Substitutions in a helical minibinder against a YceI family protein

The target, a YceI family protein from Gammaproteobacteria: MKRNSLKTALIASSLLVISGVSQADWSLDNEQSQLNFVSVKKSAVAEIHTFKSVSGTLSDSGQVNVNIDLSSVDTKIPIRDERLLKVLSEAGAFPTAELTGQVDTAAVKALKAGESLTQDISMTLNLHGQTNTVAATVKVTALTNGNLQVATLQPVIINAADFALVAGVNELKKLAGLPSISAAVPVTAEFVFDAK

The starting design, an 87-residue minibinder of three helices: SLEEDGERLQKMLELFAKIAKEPGANMFMLLIQMIWILSFLEDLEEEMKEEAEENGISGDDPEVKEAIKQVTDSVLDQLIEALKKAQ

Structure prediction before any mutation:
Amino acid sequence: MKRNSLKTALIASSLLVISGVSQADWSLDNEQSQLNFVSVKKSAVAEIHTFKSVSGTLSDSGQVNVNIDLSSVDTKIPIRDERLLKVLSEAGAFPTAELTGQVDTAAVKALKAGESLTQDISMTLNLHGQTNTVAATVKVTALTNGNLQVATLQPVIINAADFALVAGVNELKKLAGLPSISAAVPVTAEFVFDAK
Amino acid sequence: SLEEDGERLQKMLELFAKIAKEPGANMFMLLIQMIWILSFLEDLEEEMKEEAEENGISGDDPEVKEAIKQVTDSVLDQLIEALKKAQ
Repeated sequence: MKRNSLKTALIASSLLVISGVSQADWSLDNEQSQLNFVSVKKSAVAEIHTFKSVSGTLSDSGQVNVNIDLSSVDTKIPIRDERLLKVLSEAGAFPTAELTGQVDTAAVKALKAGESLTQDISMTLNLHGQTNTVAATVKVTALTNGNLQVATLQPVIINAADFALVAGVNELKKLAGLPSISAAVPVTAEFVFDAK
Repeated sequence: SLEEDGERLQKMLELFAKIAKEPGANMFMLLIQMIWILSFLEDLEEEMKEEAEENGISGDDPEVKEAIKQVTDSVLDQLIEALKKAQ
């Protein structure tokens, strides 16, 4: 529940129990942040996609949570975005993706503005109780006012080769001469975290 | 337009459901796969419209639209069938 008024005073006893957890020390700035992924078709045609709505937190203990509204996907082709949204909504899915990980904030907090460090982190993608882990090498840069920039130093490569659609497209290629689809999905991210 | 998508939408929903049953499936990978399918169909439609216009027929001509629908429906049917074989 988002706190923006005194309306929550009616549930004070329950909120006191729940709100006893530590608050995040940084929050993701959606307007200064971007997550991109790349699809490749016809062996050589790359398209860059993004999400318009991401949010997240980084705690003092180094816990990272990034939430992605997958329905905010921007493939740069509006009718395609409408078709994707229609399928998701009719399937009864309103998908959010949660990326979680752990960052060594002791080293990060020692940075002066303009300084950076590199960390290898393991990110976990959680969708409806199904999880996948992805290794990432990120550069963390201290900005002004205690803000942080976290960027993938190298693209993260998600390999989809084991999914049945890749096998199905390969069967169609054999039967109908259709082009292959690349199973490798490069992902880049640049997140700005605003100090609280 | 989404109104013109009738049978295409139904076939896309069937594909979505089959892909979602794969071990290790997640919504990000489902989204990527749906983008691949749609992007391929878009190219096919554009190629067919360009061919029609090279022959003096509007890409919006009802016969061109019907031909595009038949081809795209056939591709989706073949993808669905290929997934049944893989499962």

The site has a hydrophobic floor of strand residues, including target F37, F51, I158 and V185. One helical flank carries target R80, R83, L84, V87 and A91, and the other carries F163, L165, V169 and L172. At the start, binder helix 2 lies along the floor, with helix 1 against the R83 flank and helix 3 against the L172 flank. All structures and binding changes here are computed predictions, with nothing measured at the bench.

The first design, L13→A in binder helix 1, leaves predicted binding about the same. Alanine still meets target V87, E90 and A91, as leucine does. Nearby, binder F16 loses its contacts on this flank while M12 and A17 gain some, which may compensate. The starting design remains the running best.

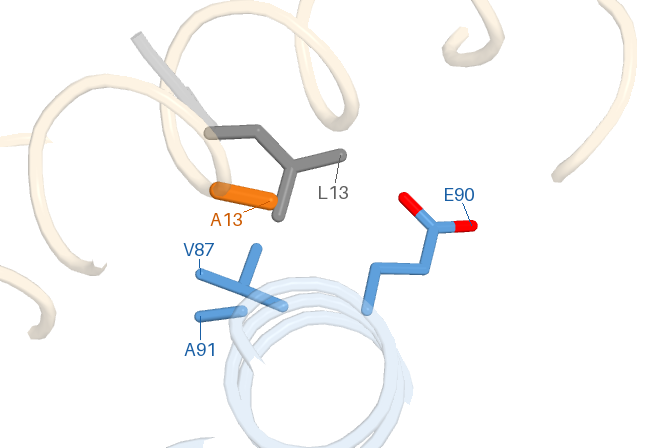
Binder L13→A beside target V87, E90 and A91, with the old side chain gray, the new one orange and target residues blue. Each close-up shows one of several predicted models, with close polar atoms joined by dashes; the discussion ignores those that don't recur across predictions.

F28→K, in helix 2, is predicted to diminish binding sharply. The phenylalanine rests on target F37, F51 and I158, whereas the lysine variant cannot be placed on the target with any confidence. The likely cause is the cost of burying a charge where an aromatic ring fills a hydrophobic pocket.

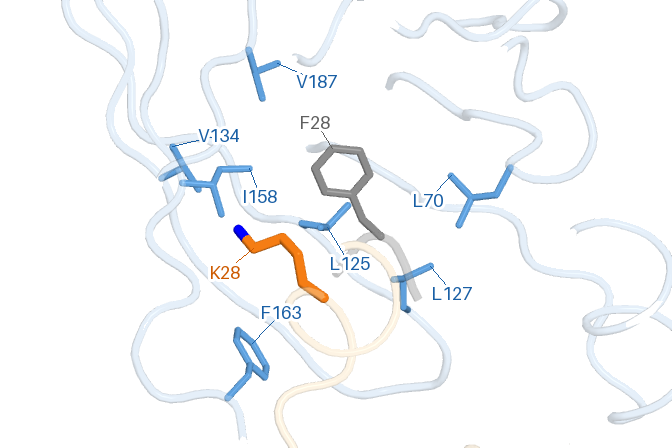
Binder F28→K, overlaid on the earlier pose, among target residues including L70, L127, I158 and F163.

With L38→V, farther along helix 2, the design underperforms in silico. Leucine reaches target R80, R83 and L84, but valine keeps only R80, and binder L2 and D5 also let go of target R83. Valine is probably too short here, and its beta branching is less comfortable in a helix.

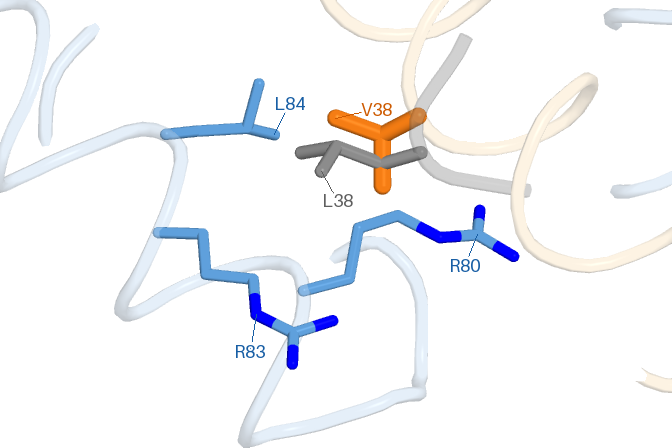
Binder L38→V with target R80, R83 and L84.

K21→A, in helix 1, makes no appreciable difference to predicted binding. Neither lysine nor alanine holds a consistent contact with the target in this pose, and the contacts gained and lost elsewhere seem to balance. The substitution is not kept.

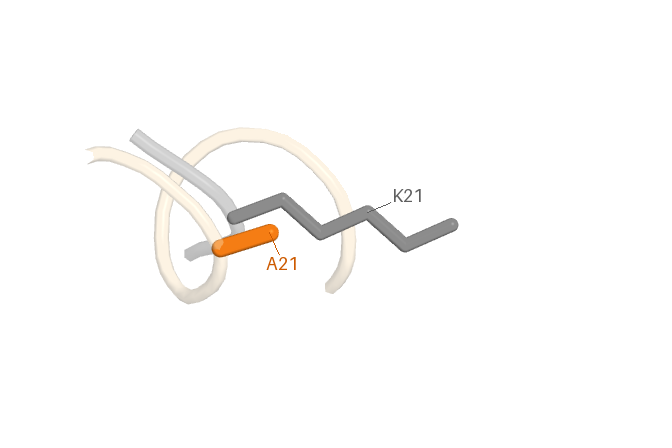
Binder K21→A, with no target residue near enough to draw.

L13→I performs on a par with the running best in silico. Isoleucine retains target V87 and E90 and trades A91 for K86. Together with the alanine result, this suggests that the size and shape of the nonpolar side chain at position 13 matter little.

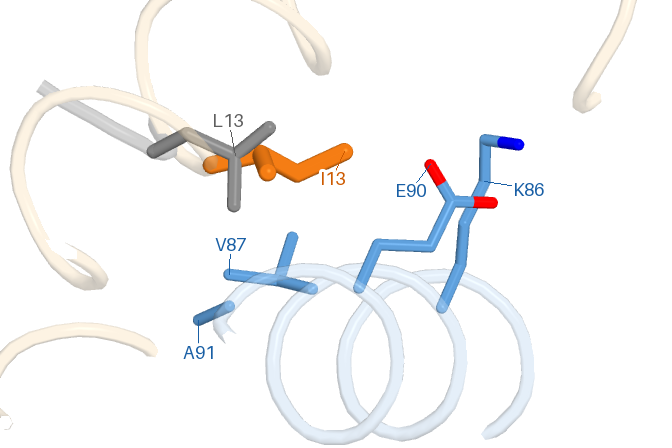
Binder L13→I next to target K86, V87, E90 and A91.

The L38→Q design is expected to bind about as well as the start. Glutamine gives up target L84 but stays against R80 and R83 and adds a hydrogen bond to the R80 backbone. Since a longer polar residue is tolerated where valine is not, reach may count for more than hydrophobicity alone.

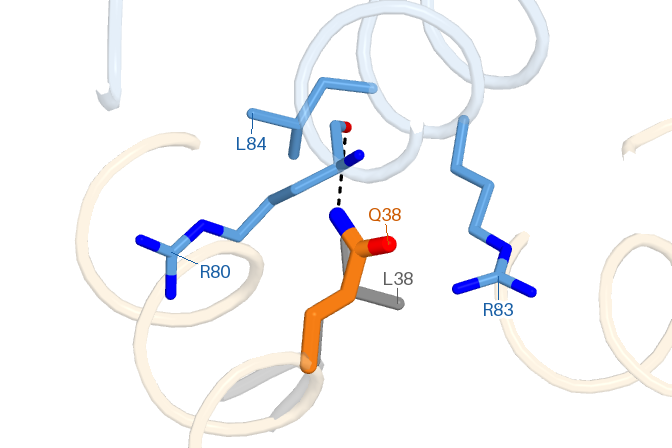
Binder L38→Q facing target R80, R83 and L84.

L38→F is predicted to strengthen binding and becomes the running best. The ring touches the same target residues as leucine, R80, R83 and L84, and plausibly offers a broader face to the long arginine side chains. Helix 1 also adjusts, with binder L9 and L13 now meeting target R83, so the gain may not be wholly local.

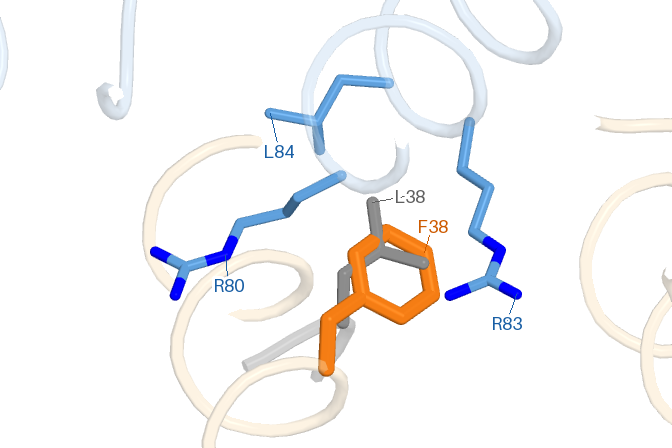
Binder L38→F against target R80, R83 and L84.

On that background, A86→F near the end of helix 3 leaves predicted binding essentially unchanged. Alanine only grazes target G168, while phenylalanine settles against target A164. Extra bulk at this edge of the interface appears to add little, and alanine stays.

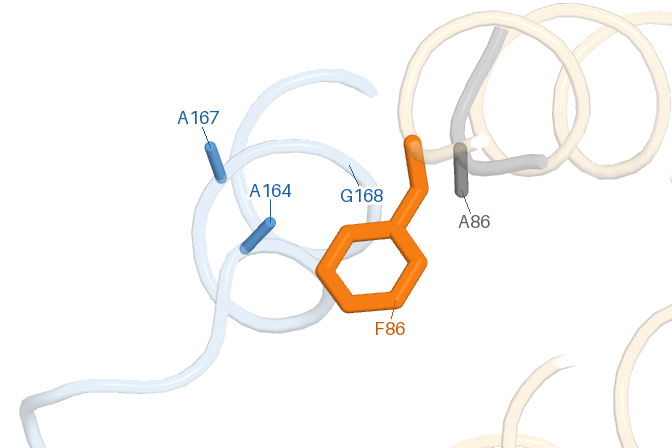
Binder A86→F near target A164, A167 and G168.

K21→A, now made in the design carrying F38, is expected to give a much weaker binder. In this running best the lysine hydrogen-bonds to the backbone of target E90 and leans on A91, and alanine does neither. Binder L9 and L13 also lose target R83. The contrast with the earlier neutral result probably arises because the lysine has since acquired contacts, so a substitution's tolerance can depend on the background. K21 is retained.

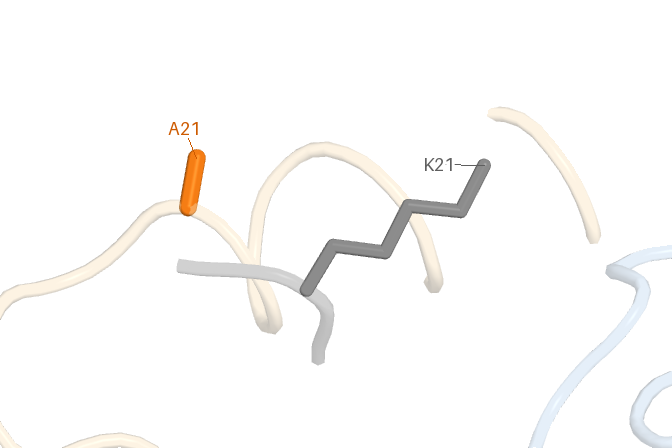
Binder K21→A, with the old binder overlaid on the new pose and no target residue close enough to draw.

Q33→L, in helix 2, is predicted to boost binding and joins F38 in the running best. Both side chains contact target L172, but leucine seems a better match for that nonpolar neighbor than an amide. The pose also shifts: binder L2 leaves target E82, R83 and K86, while binder L15 meets target E171 and L172, and binder I19 meets target G168. Helix 1 thus engages the opposite flank, and the benefit cannot be divided between local chemistry and this rearrangement.

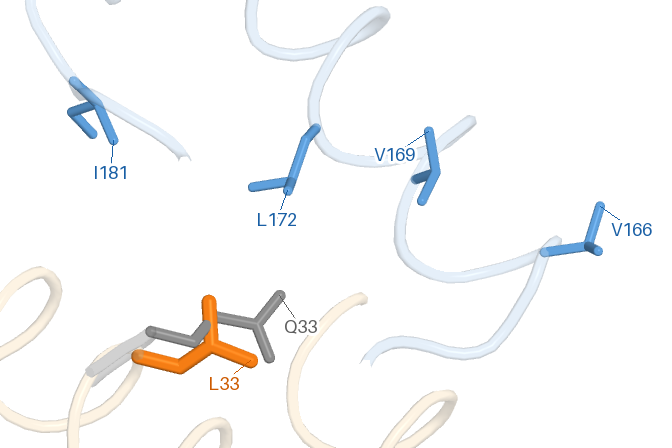
Binder Q33→L amid target V166, V169, L172 and I181.

K84→Y, in helix 3, is neutral in silico and is left behind. In the shifted pose, either residue lies against target A91. Binder Q87 picks up target A93, but neither that contact nor the ring brings an evident benefit.

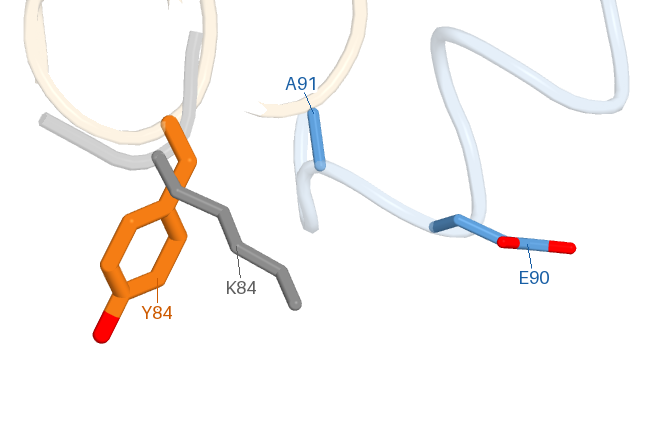
Binder K84→Y beside target E90 and A91.

The design with L15→E in helix 1 outperforms the running best in silico and replaces it. Glutamate contacts target E171 and L172, just as leucine does. Elsewhere, binder I19 gains target L172, and binder L33 and W36 gain target V169, while some other helix 2 contacts are lost. The local contacts do not explain the improvement, particularly with one acid placed beside another, though closer seating on this flank may contribute.

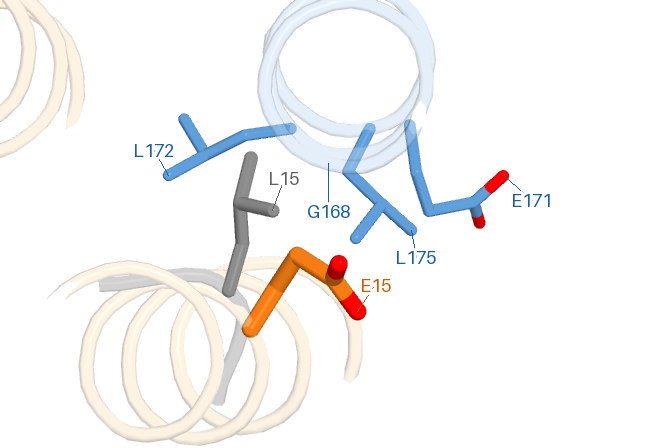
Binder L15→E with target G168, E171, L172 and L175.

Predicted binding holds steady with E45→L in helix 2. The glutamate's salt bridge to target R83 disappears, and leucine only brushes that arginine. This ion pair seems dispensable, as is common where water competes for the charges. The running best keeps E45.

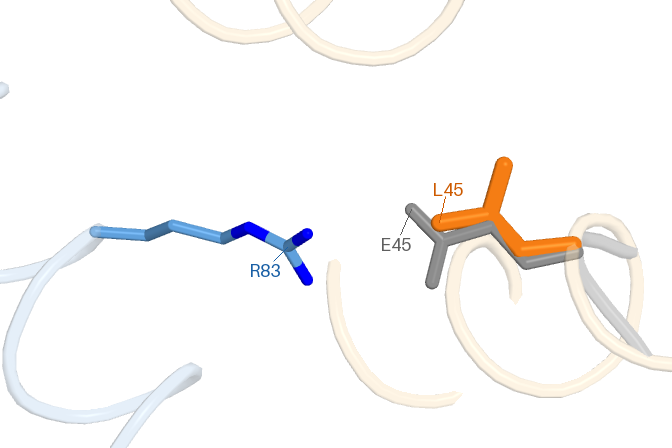
Binder E45→L next to target R83.

L41→V, one helical turn earlier, also has no clear effect on predicted binding. Both leucine and valine make only glancing contact with target R83, so there is presumably little to lose by shortening the side chain. The running best is unchanged.

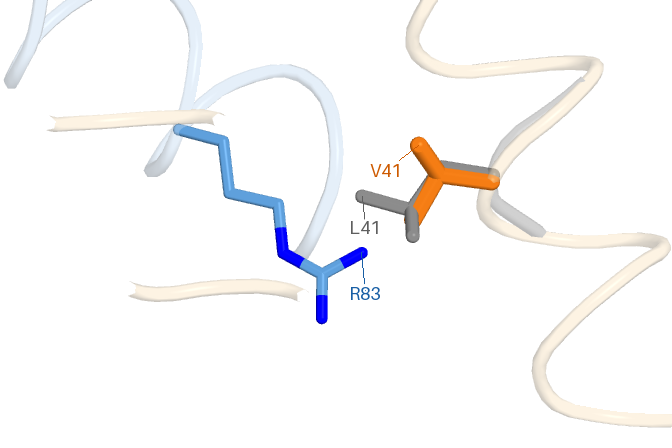
Binder L41→V near target R83.

R8→W, in helix 1, is predicted to weaken binding. Arginine hydrogen-bonds to the backbone of target L175, despite sitting near the like charge of target K42. Tryptophan finds no lasting contact, and binder M12 loses target L175 and A176. The arginine may therefore help hold helix 1 on this flank, and it is retained.

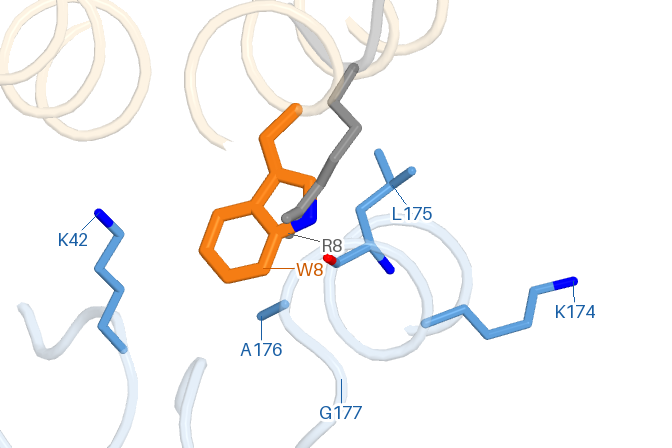
Binder R8→W with target K42, K174, L175, A176 and G177.

F38→W roughly matches the running best in silico. The larger ring covers the same target R80, R83 and L84, with some contacts gained on that flank and others lost on the opposite one. Phenylalanine apparently supplies as much surface as this spot can use, and it stays.

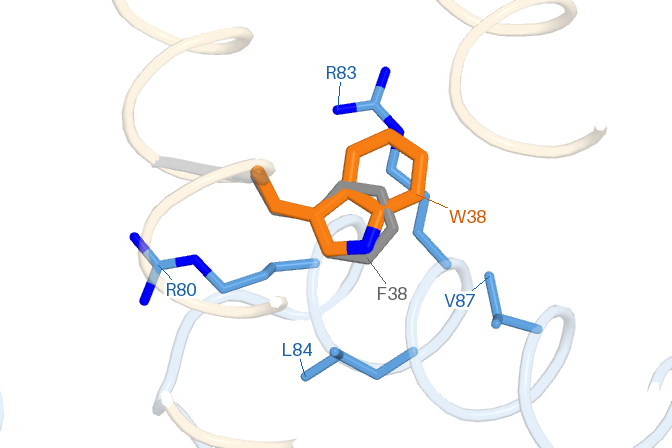
Binder F38→W against target R80, R83, L84 and V87.

I32→A, in helix 2, underperforms by a wide margin in silico. Isoleucine sits firmly on target F37 and V185, while alanine scarcely reaches F37, S39 and V185. The substitution probably leaves a cavity over the hydrophobic floor, for which new contacts from binder N26 and M27 do not compensate.

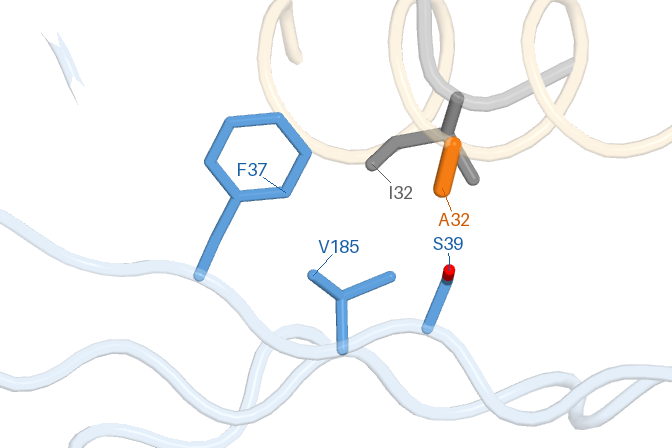
Binder I32→A over target F37, S39 and V185.

M29→Y, also in helix 2, is expected to be neither a stronger nor a weaker binder. Tyrosine keeps methionine's contacts with target A160, F163 and L165, adds I158 and V169, and hydrogen-bonds to the backbone of A183. The contacts do not explain why this larger footprint earns nothing, and M29 remains.

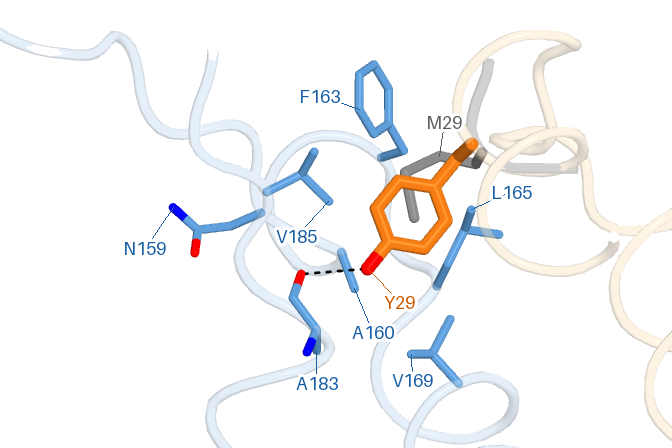
Binder M29→Y among target residues including A160, F163, L165, V169 and A183.

The overall best design carries L38→F, Q33→L and L15→E, and is predicted to bind far better than the start, with a confidently modelled interface. Its sequence is: SLEEDGERLQKMLEEFAKIAKEPGANMFMLLILMIWIFSFLEDLEEEMKEEAEENGISGDDPEVKEAIKQVTDSVLDQLIEALKKAQ

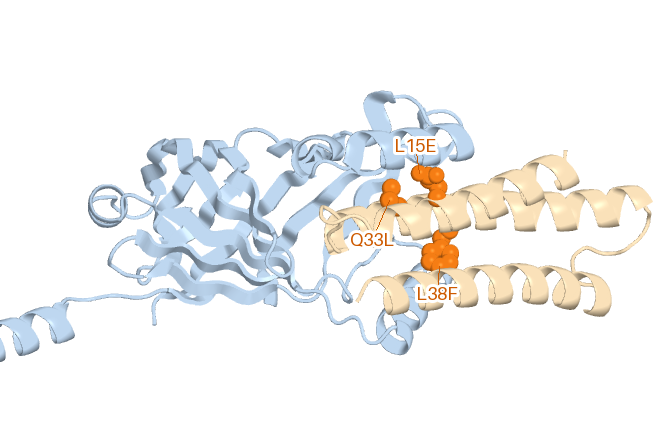
The final complex, with the target pale blue, the binder pale orange and the side chains that differ from the start as orange spheres.

For this target, the predictions favor a binder that lays a hydrophobic helix along the strand floor. Binder F28 supplies an aromatic ring among target F37, F51, L70, L127, I158 and V185, and binder I32 supplies aliphatic bulk over target F37 and V185. Binder L31, I35 and W36 extend this face in the model, although no substitution tests them. On the flanks, position 38 does best with an aromatic ring against target R80, R83 and L84, and position 33 with leucine rather than glutamine beside target V169 and L172. In the final pose, helix 1 favors glutamate over leucine at 15, for reasons that remain unclear, and an arginine at 8 that can reach the backbone of target L175.

The predictions argue against lysine at binder position 28, a small residue at 32, a short branched one at 38 and tryptophan at 8. Larger rings at 29, 84 and 86 offer no computed gain, and positions 41 and 45 tolerate the substitutions tried. Side chains that hydrogen-bond to the target backbone merit a check in the current pose before removal, since binder K21 is expendable in one background and very costly to lose in another.